The starting design is a 91-residue helical minibinder set against the biotin carboxyl carrier protein subunit of a bacterial acetyl-CoA carboxylase.

Target sequence: MADIEVETEVTGNVWKVLCQVGDRVETEQELVILESMKMEIPVEAPQAGTVKALNVSEGDAVDEGQIILVLED

Starting binder: SYAAEVAELVQQEKVLRVFLESAERKSRRLPDGSGKERYREAADLTRRFLAELNAAWERVKGRGPEPLRRVVEAQAALAQEIQDFLKRQEQ

Predicted starting complex, target first:
């Protein structure tokens, strides 16, 4: 029932999206790869869940703290 | 400006720390034989670079934007070196 909002930890650009709405994901599974300051930074699932919403696409700019997807458990 | 360079340096440090935490998690959680050693090595390299960059910051803080901009540029080069290391280990 609870929604889990997944936030970025850094400002950057979405380089890869590794999941889609409906996917079951596990704790620490890489969901999105950001490019920030020449580094590839994974955004990982904070807990297991099913992807309920995906708010970004490859190439989008994101800000630190931005909610980029939502999981439901 | 000095403030802009400080903000960029702070963001670069954050990016490196976030990467470091991810690399440390992989070095502990991946199975033996999966090549997980490369993540421990990447974490060790990142940790050393963070220490070097902190020392460089201490030498230039308060001295205007130009010396600080050079530290920012050096940090970007070090970030690239970490990524290049990981790519070499995958091949």
């Amino acid at each position: 029932m609870a929604d889990i909002e997944v936030e970025t930890e850094v400002t950057g650009n979405v380089w890869k999206v590794l999941c889609q709405v409906g996917d079951r994901v596990e704790t620490e599974q890489e969901l999105v790869i950001l490019e920030s300051m020449k580094m590839e930074i994974p955004v990982e699932a904070p807990q297991a869940g099913t992807v309920k919403a995906l708010n970004v696409s490859e190439g989008d700019a994101v800000d630190e703290g931005q909610i980029i997807l939502v999981l439901e458990d | 400006s000095y403030a802009a360079e400080v903000a960029e340096l702070v963001q670069q440090e954050k990016v490196l720390r976030v990467f470091l935490e991810s690399a440390e998690r992989k070095s502990r959680r991946l199975p033996d034989g999966s090549g997980k050693e490369r993540y421990r090595e990447a974490a060790d390299l990142t940790r050393r670079f963070l220490a070097e960059l902190n020392a460089a910051w201490e030498r230039v803080k308060g001295r205007g934007p130009e010396p600080l901009r050079r530290v920012v540029e050096a940090q970007a080069a070090l970030a690239q070196e970490i990524q290049d290391f990981l790519k070499r280990q995958e091949q």

All structures and binding outcomes here are predicted, not measured.

Helix 1 makes most of the contacts, laying Val15, Leu16, Val18 and Phe19 across a hydrophobic patch formed by target Val10, Met39 and Ile41. On either side, its basic residues pair with target glutamates. Helix 3 meets target Met39 through Ala79 and Gln83.

## Mutant 1: p.Lys14Arg

Binder Lys14 forms a salt bridge with target Glu64. For the p.Lys14Arg variant, predicted affinity holds steady. Arginine keeps the bridge and adds a hydrogen bond to the backbone of target Glu9, to no evident benefit. The baseline stays as it is.

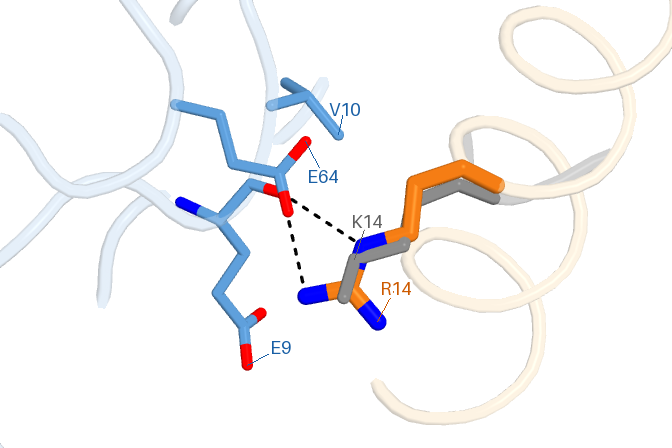
The p.Lys14Arg site, with the old side chain gray, the new one orange, and target Glu9, Val10 and Glu64 blue. The close-ups each come from a single predicted structure, whose polar contacts are dashed; the text follows the consensus of the predictions, so the two can differ.

## Mutant 2: p.Phe19Trp

Binder Phe19 rests on target Met39 and Ile41. My expectation is that p.Phe19Trp strengthens binding, and it becomes the baseline. Tryptophan touches the same pair, perhaps covering it more fully, while binder Arg29 gains salt bridges to target Glu30 and Glu44.

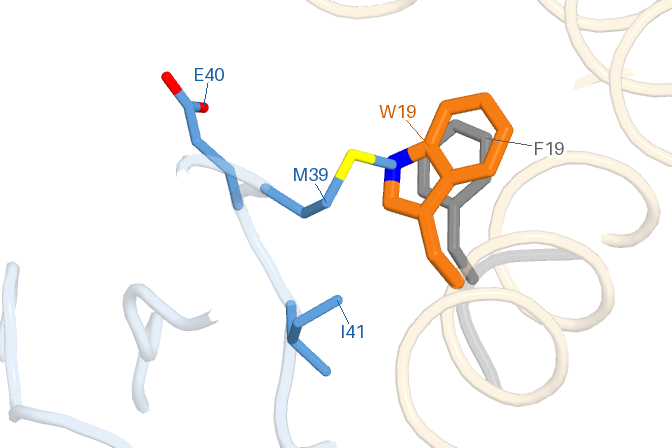
The p.Phe19Trp site with target Met39, Glu40 and Ile41.

## Mutant 3: p.Val15Thr

Binder Val15 sits among target Val10, Ser36, Met37, Met39 and Ile41. Carrying p.Val15Thr, the design is predicted to bind much like the baseline, and the mutation is not kept. Threonine loses target Val10 and Met39, but its similar branched shape may preserve enough of the fit.

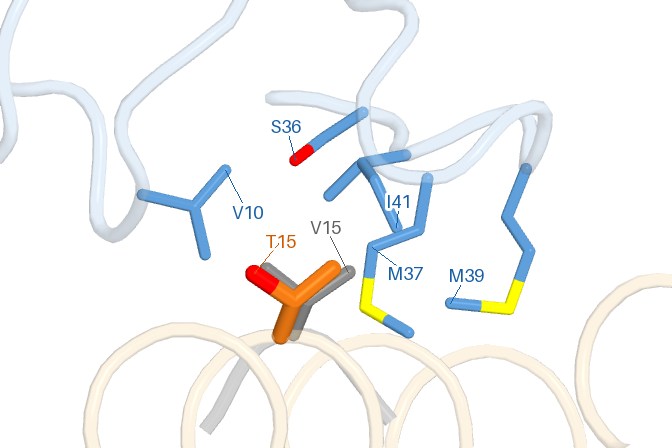
The p.Val15Thr site with target Val10, Ser36, Met37, Met39 and Ile41.

## Mutant 4: p.Lys26Asp

Binder Lys26 pairs with target Glu30. The computed call on p.Lys26Asp is strongly unfavorable. No reliable pose emerges, so new contacts cannot be read, though repulsion between aspartate and this acidic surface is a plausible cause.

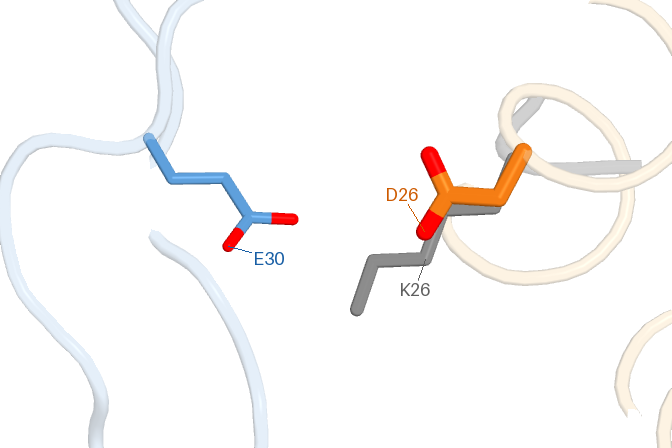
The p.Lys26Asp mutant laid onto the baseline pose, with target Glu30.

## Mutant 5: p.Arg25Asp/p.Lys26Ile/p.Arg29Lys

Binder Arg25 bridges to target Glu44, binder Lys26 to target Glu30, and binder Arg29 to both. With all three mutated, predicted binding worsens sharply, and the binder cannot be placed with confidence. Losing positive charge opposite the glutamates probably hurts, but no single mutation can be blamed.

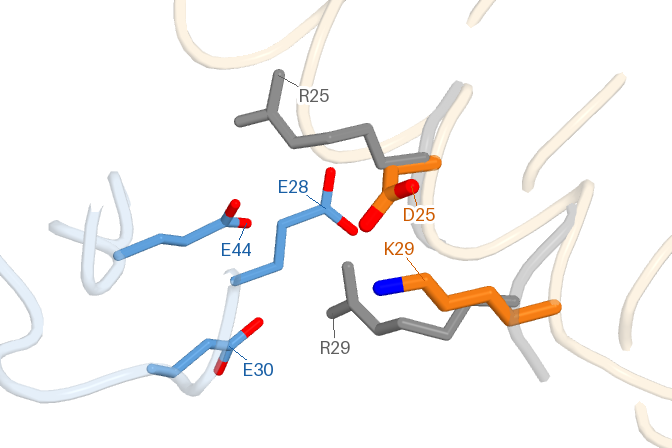
The p.Arg25Asp and p.Arg29Lys sites laid onto the baseline pose, with target Glu28, Glu30 and Glu44.

## Mutant 6: p.Lys14Arg/p.Ala23Lys/p.Ala76Val

In the current baseline, Lys14 only grazes target Glu9, Val10 and Glu64, and neither alanine makes a consistent contact. For this variant, predicted affinity improves, and all three mutations carry forward.

Arg14 bonds to target Glu64 and the Glu9 backbone, Lys23 brushes target Glu40, and Val76 meets target Met37. Helix 3 also gains hydrogen bonds to the target backbone, from Gln80 to Met37 and from Gln83 to Lys38 and Glu40, while binder Lys26 loses its salt bridge. Closer engagement of helix 3 may explain the gain. Although p.Lys14Arg alone is neutral in the starting design, the contributions here cannot be separated.

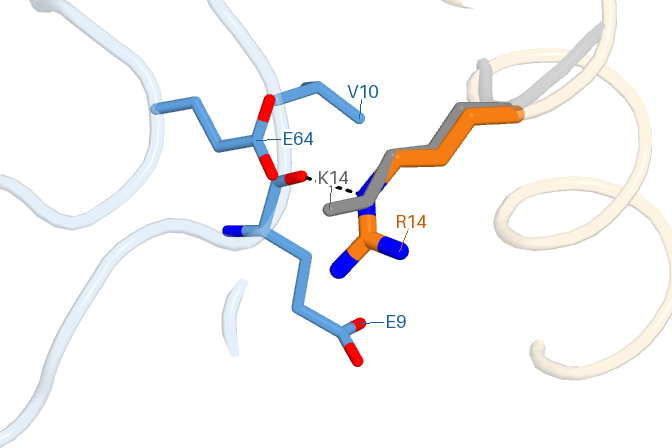
The p.Lys14Arg site with target Glu9, Val10 and Glu64.

## Mutant 7: p.Gln83Lys

Besides making those backbone bonds, binder Gln83 lies against target Met39 and Glu40. I expect p.Gln83Lys to weaken binding greatly. Lysine retains only target Met39, and binder Val76 and Gln80 let go of target Met37. The glutamine amide, able both to donate and to accept hydrogen bonds, seems to anchor helix 3.

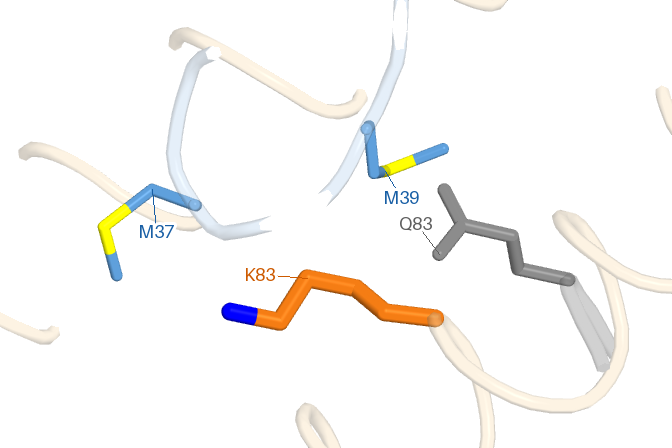
The p.Gln83Lys site, with the old binder laid onto the new pose, beside target Met37 and Met39.

## Mutant 8: p.Trp19Val

Binder Trp19 covers target Met39 and Ile41. Carrying p.Trp19Val, the design is predicted to bind far more weakly than the baseline. Valine reaches only Met39, and neighboring helix 1 residues lose packing, suggesting that it is too small to span the patch.

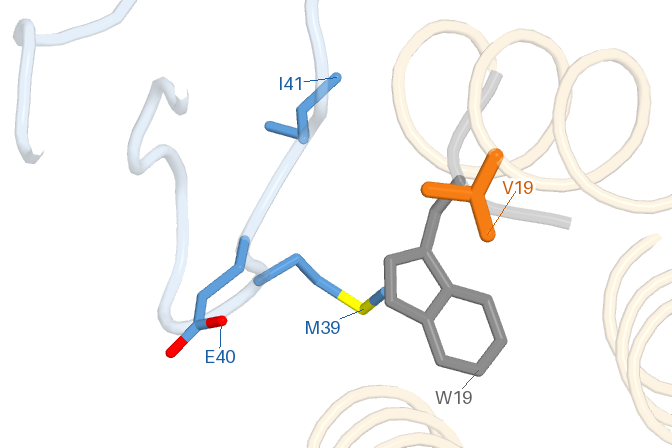
The p.Trp19Val site with target Met39, Glu40 and Ile41.

## Mutant 9: p.Trp19Phe

This reversion replaces the indole over target Met39 and Ile41 with the original ring. The computed verdict on p.Trp19Phe is unfavorable. Phenylalanine keeps both partners, but binder Val76 and Gln80 lose target Met37, so the larger ring may help seat both helices.

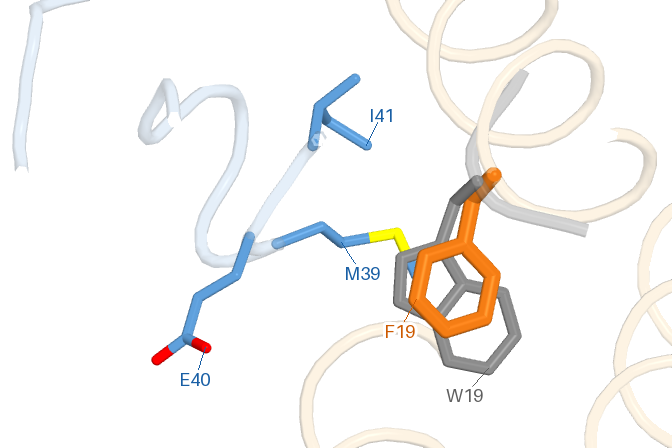
The p.Trp19Phe site with target Met39, Glu40 and Ile41.

## Mutant 10: p.Gln11His/p.Trp19Tyr/p.Gln83His

In the baseline, Gln11 hydrogen-bonds to target Glu64, Trp19 covers the hydrophobic patch, and Gln83 holds the target backbone. With these three mutations, modelled binding worsens greatly. His11 contacts target Thr11 and Ser36, Tyr19 keeps target Met39 and Ile41, and His83 retains only the bond to target Lys38. A loosened helix 3 could be responsible, but the effects are confounded.

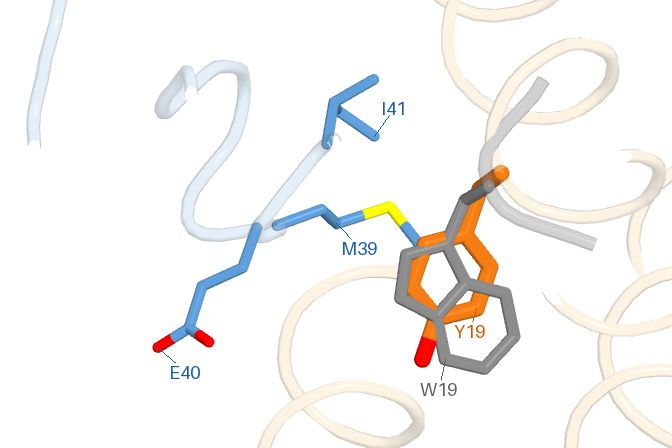
The p.Trp19Tyr site with target Met39, Glu40 and Ile41.

## Mutant 11: p.Ser22Met

Binder Ser22 sits against target Pro42. For the p.Ser22Met variant, predicted affinity declines steeply. Methionine reaches target Ile41 as well, but binder Arg29 loses target Glu30 and binder Gln83 loses target Met39. The added bulk may disturb how the helices settle.

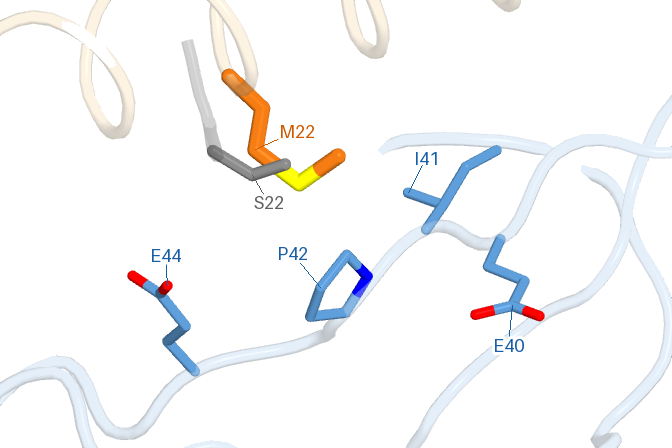
The p.Ser22Met site with target Glu40, Ile41, Pro42 and Glu44.

## Mutant 12: p.Ser22Leu

The same serine, beside target Pro42, now becomes leucine. My reading of the prediction is that p.Ser22Leu weakens binding. Leucine still touches the proline, and binder Arg29 again loses target Glu30, consistent with limited room here.

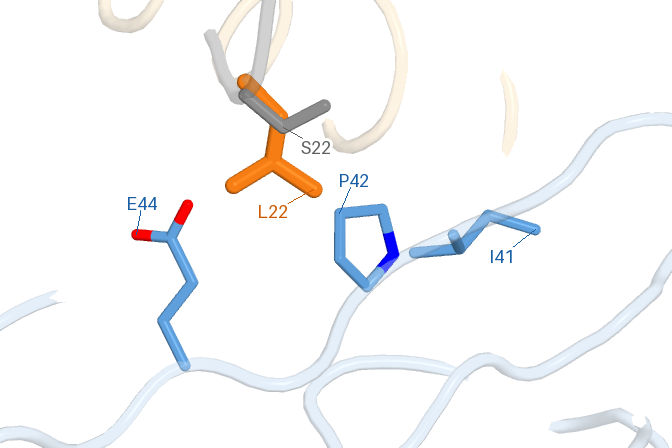
The p.Ser22Leu site with target Ile41, Pro42 and Glu44.

## Mutant 13: p.Phe85Trp

Binder Phe85, on helix 3, has no lasting contact with the target. Carrying p.Phe85Trp, the design is predicted to bind more strongly and becomes the baseline. Tryptophan also stays off the interface. Binder Val15 regains target Met39, but the contacts offer no direct explanation.

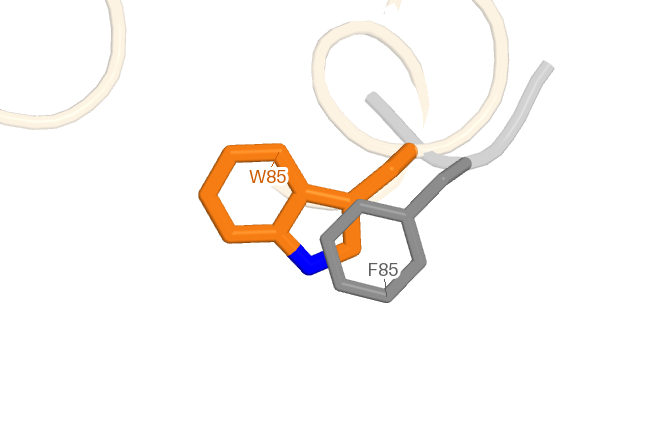
The p.Phe85Trp site, with no target residue near enough to draw.

## Mutant 14: p.Gln83Met

Binder Gln83 still touches target Met39 and bonds to the backbone on either side of it. The computed call on p.Gln83Met is unfavorable. Methionine keeps the packing without the hydrogen bonds, and binder Lys87 loses a salt bridge to target Glu40. Again, the amide appears to matter.

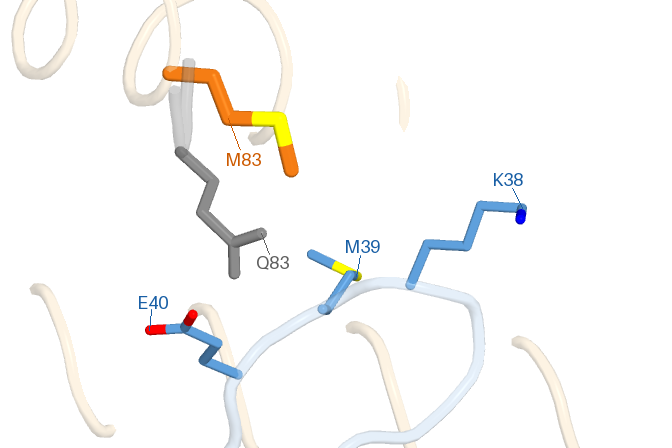
The p.Gln83Met site with target Lys38, Met39 and Glu40.

## Mutant 15: p.Gln12Leu

Binder Gln12 leans on target Met37. Predicted binding with p.Gln12Leu improves, and the mutation is kept. Leucine holds the same contact and is probably a better partner for the nonpolar methionine. Binder Gln11 gains hydrogen bonds to target Ser36 and the Thr11 backbone, although binder Arg29 loses its bridges to target Glu30 and Glu44.

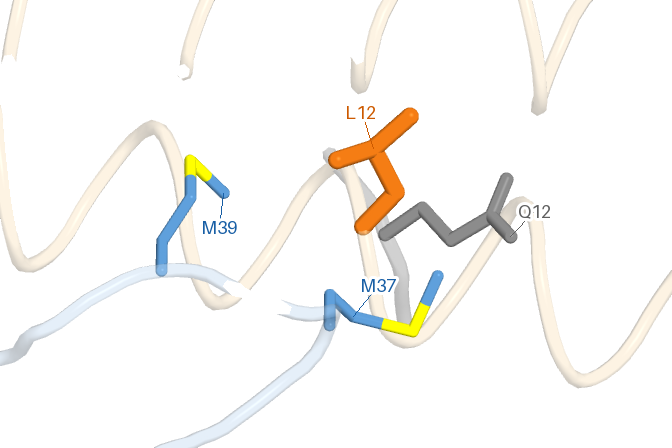
The p.Gln12Leu site with target Met37 and Met39.

## Mutant 16: p.Ala79Gly

Binder Ala79 contacts target Met39 from helix 3. I expect p.Ala79Gly to strengthen binding, and it joins the baseline. Glycine scarcely reaches the methionine, but binder Trp19 gains a hydrogen bond to the backbone of target Glu40, amid other gains and losses. Removing the methyl may let the surfaces settle together differently.

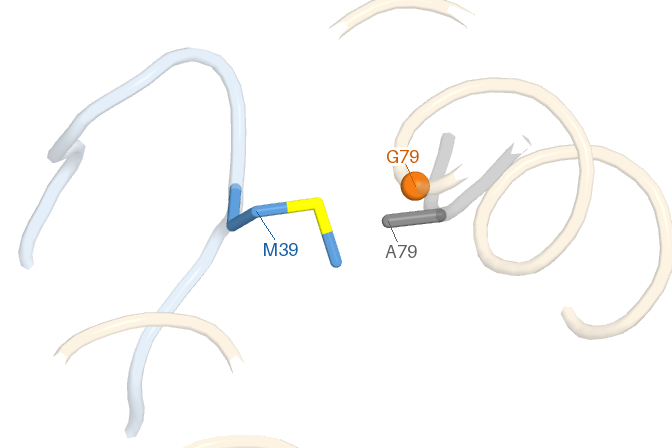
The p.Ala79Gly site with target Met39.

## The resulting design

The best design carries p.Gln12Leu/p.Lys14Arg/p.Phe19Trp/p.Ala23Lys/p.Ala76Val/p.Ala79Gly/p.Phe85Trp. It is predicted to bind far better than the start, with a confidently modelled interface.

Final binder: SYAAEVAELVQLERVLRVWLESKERKSRRLPDGSGKERYREAADLTRRFLAELNAAWERVKGRGPEPLRRVVEAQVALGQEIQDWLKRQEQ

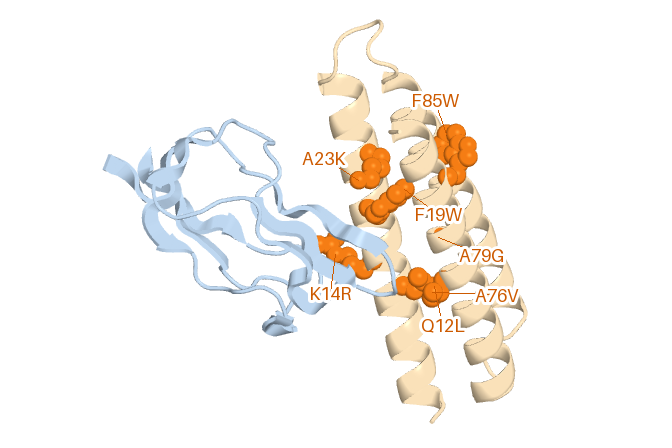
The final complex, with the target pale blue, the binder pale orange, and side chains that differ from the start as orange spheres.

## What the target wants

The predictions favor nonpolar cover over target Val10, Met37, Met39 and Ile41, supplied by binder Leu12, Val15, Leu16, Val18 and Trp19. Threonine is tolerated at position 15, while at 19 tryptophan outperforms phenylalanine and, by a wide margin, valine. On helix 3 they favor Gln83 for bonding to the target backbone, glycine at 79 and, for unclear reasons, tryptophan at 85.

At the edges, the favored designs keep basic side chains, with position 14 facing target Glu64 and positions 25, 26 and 29 near target Glu28, Glu30 and Glu44, though individual salt bridges come and go. The predictions argue against making that basic stretch acidic, replacing the amide at 83, shrinking the ring at 19, or putting a bulky hydrophobic residue in place of binder Ser22.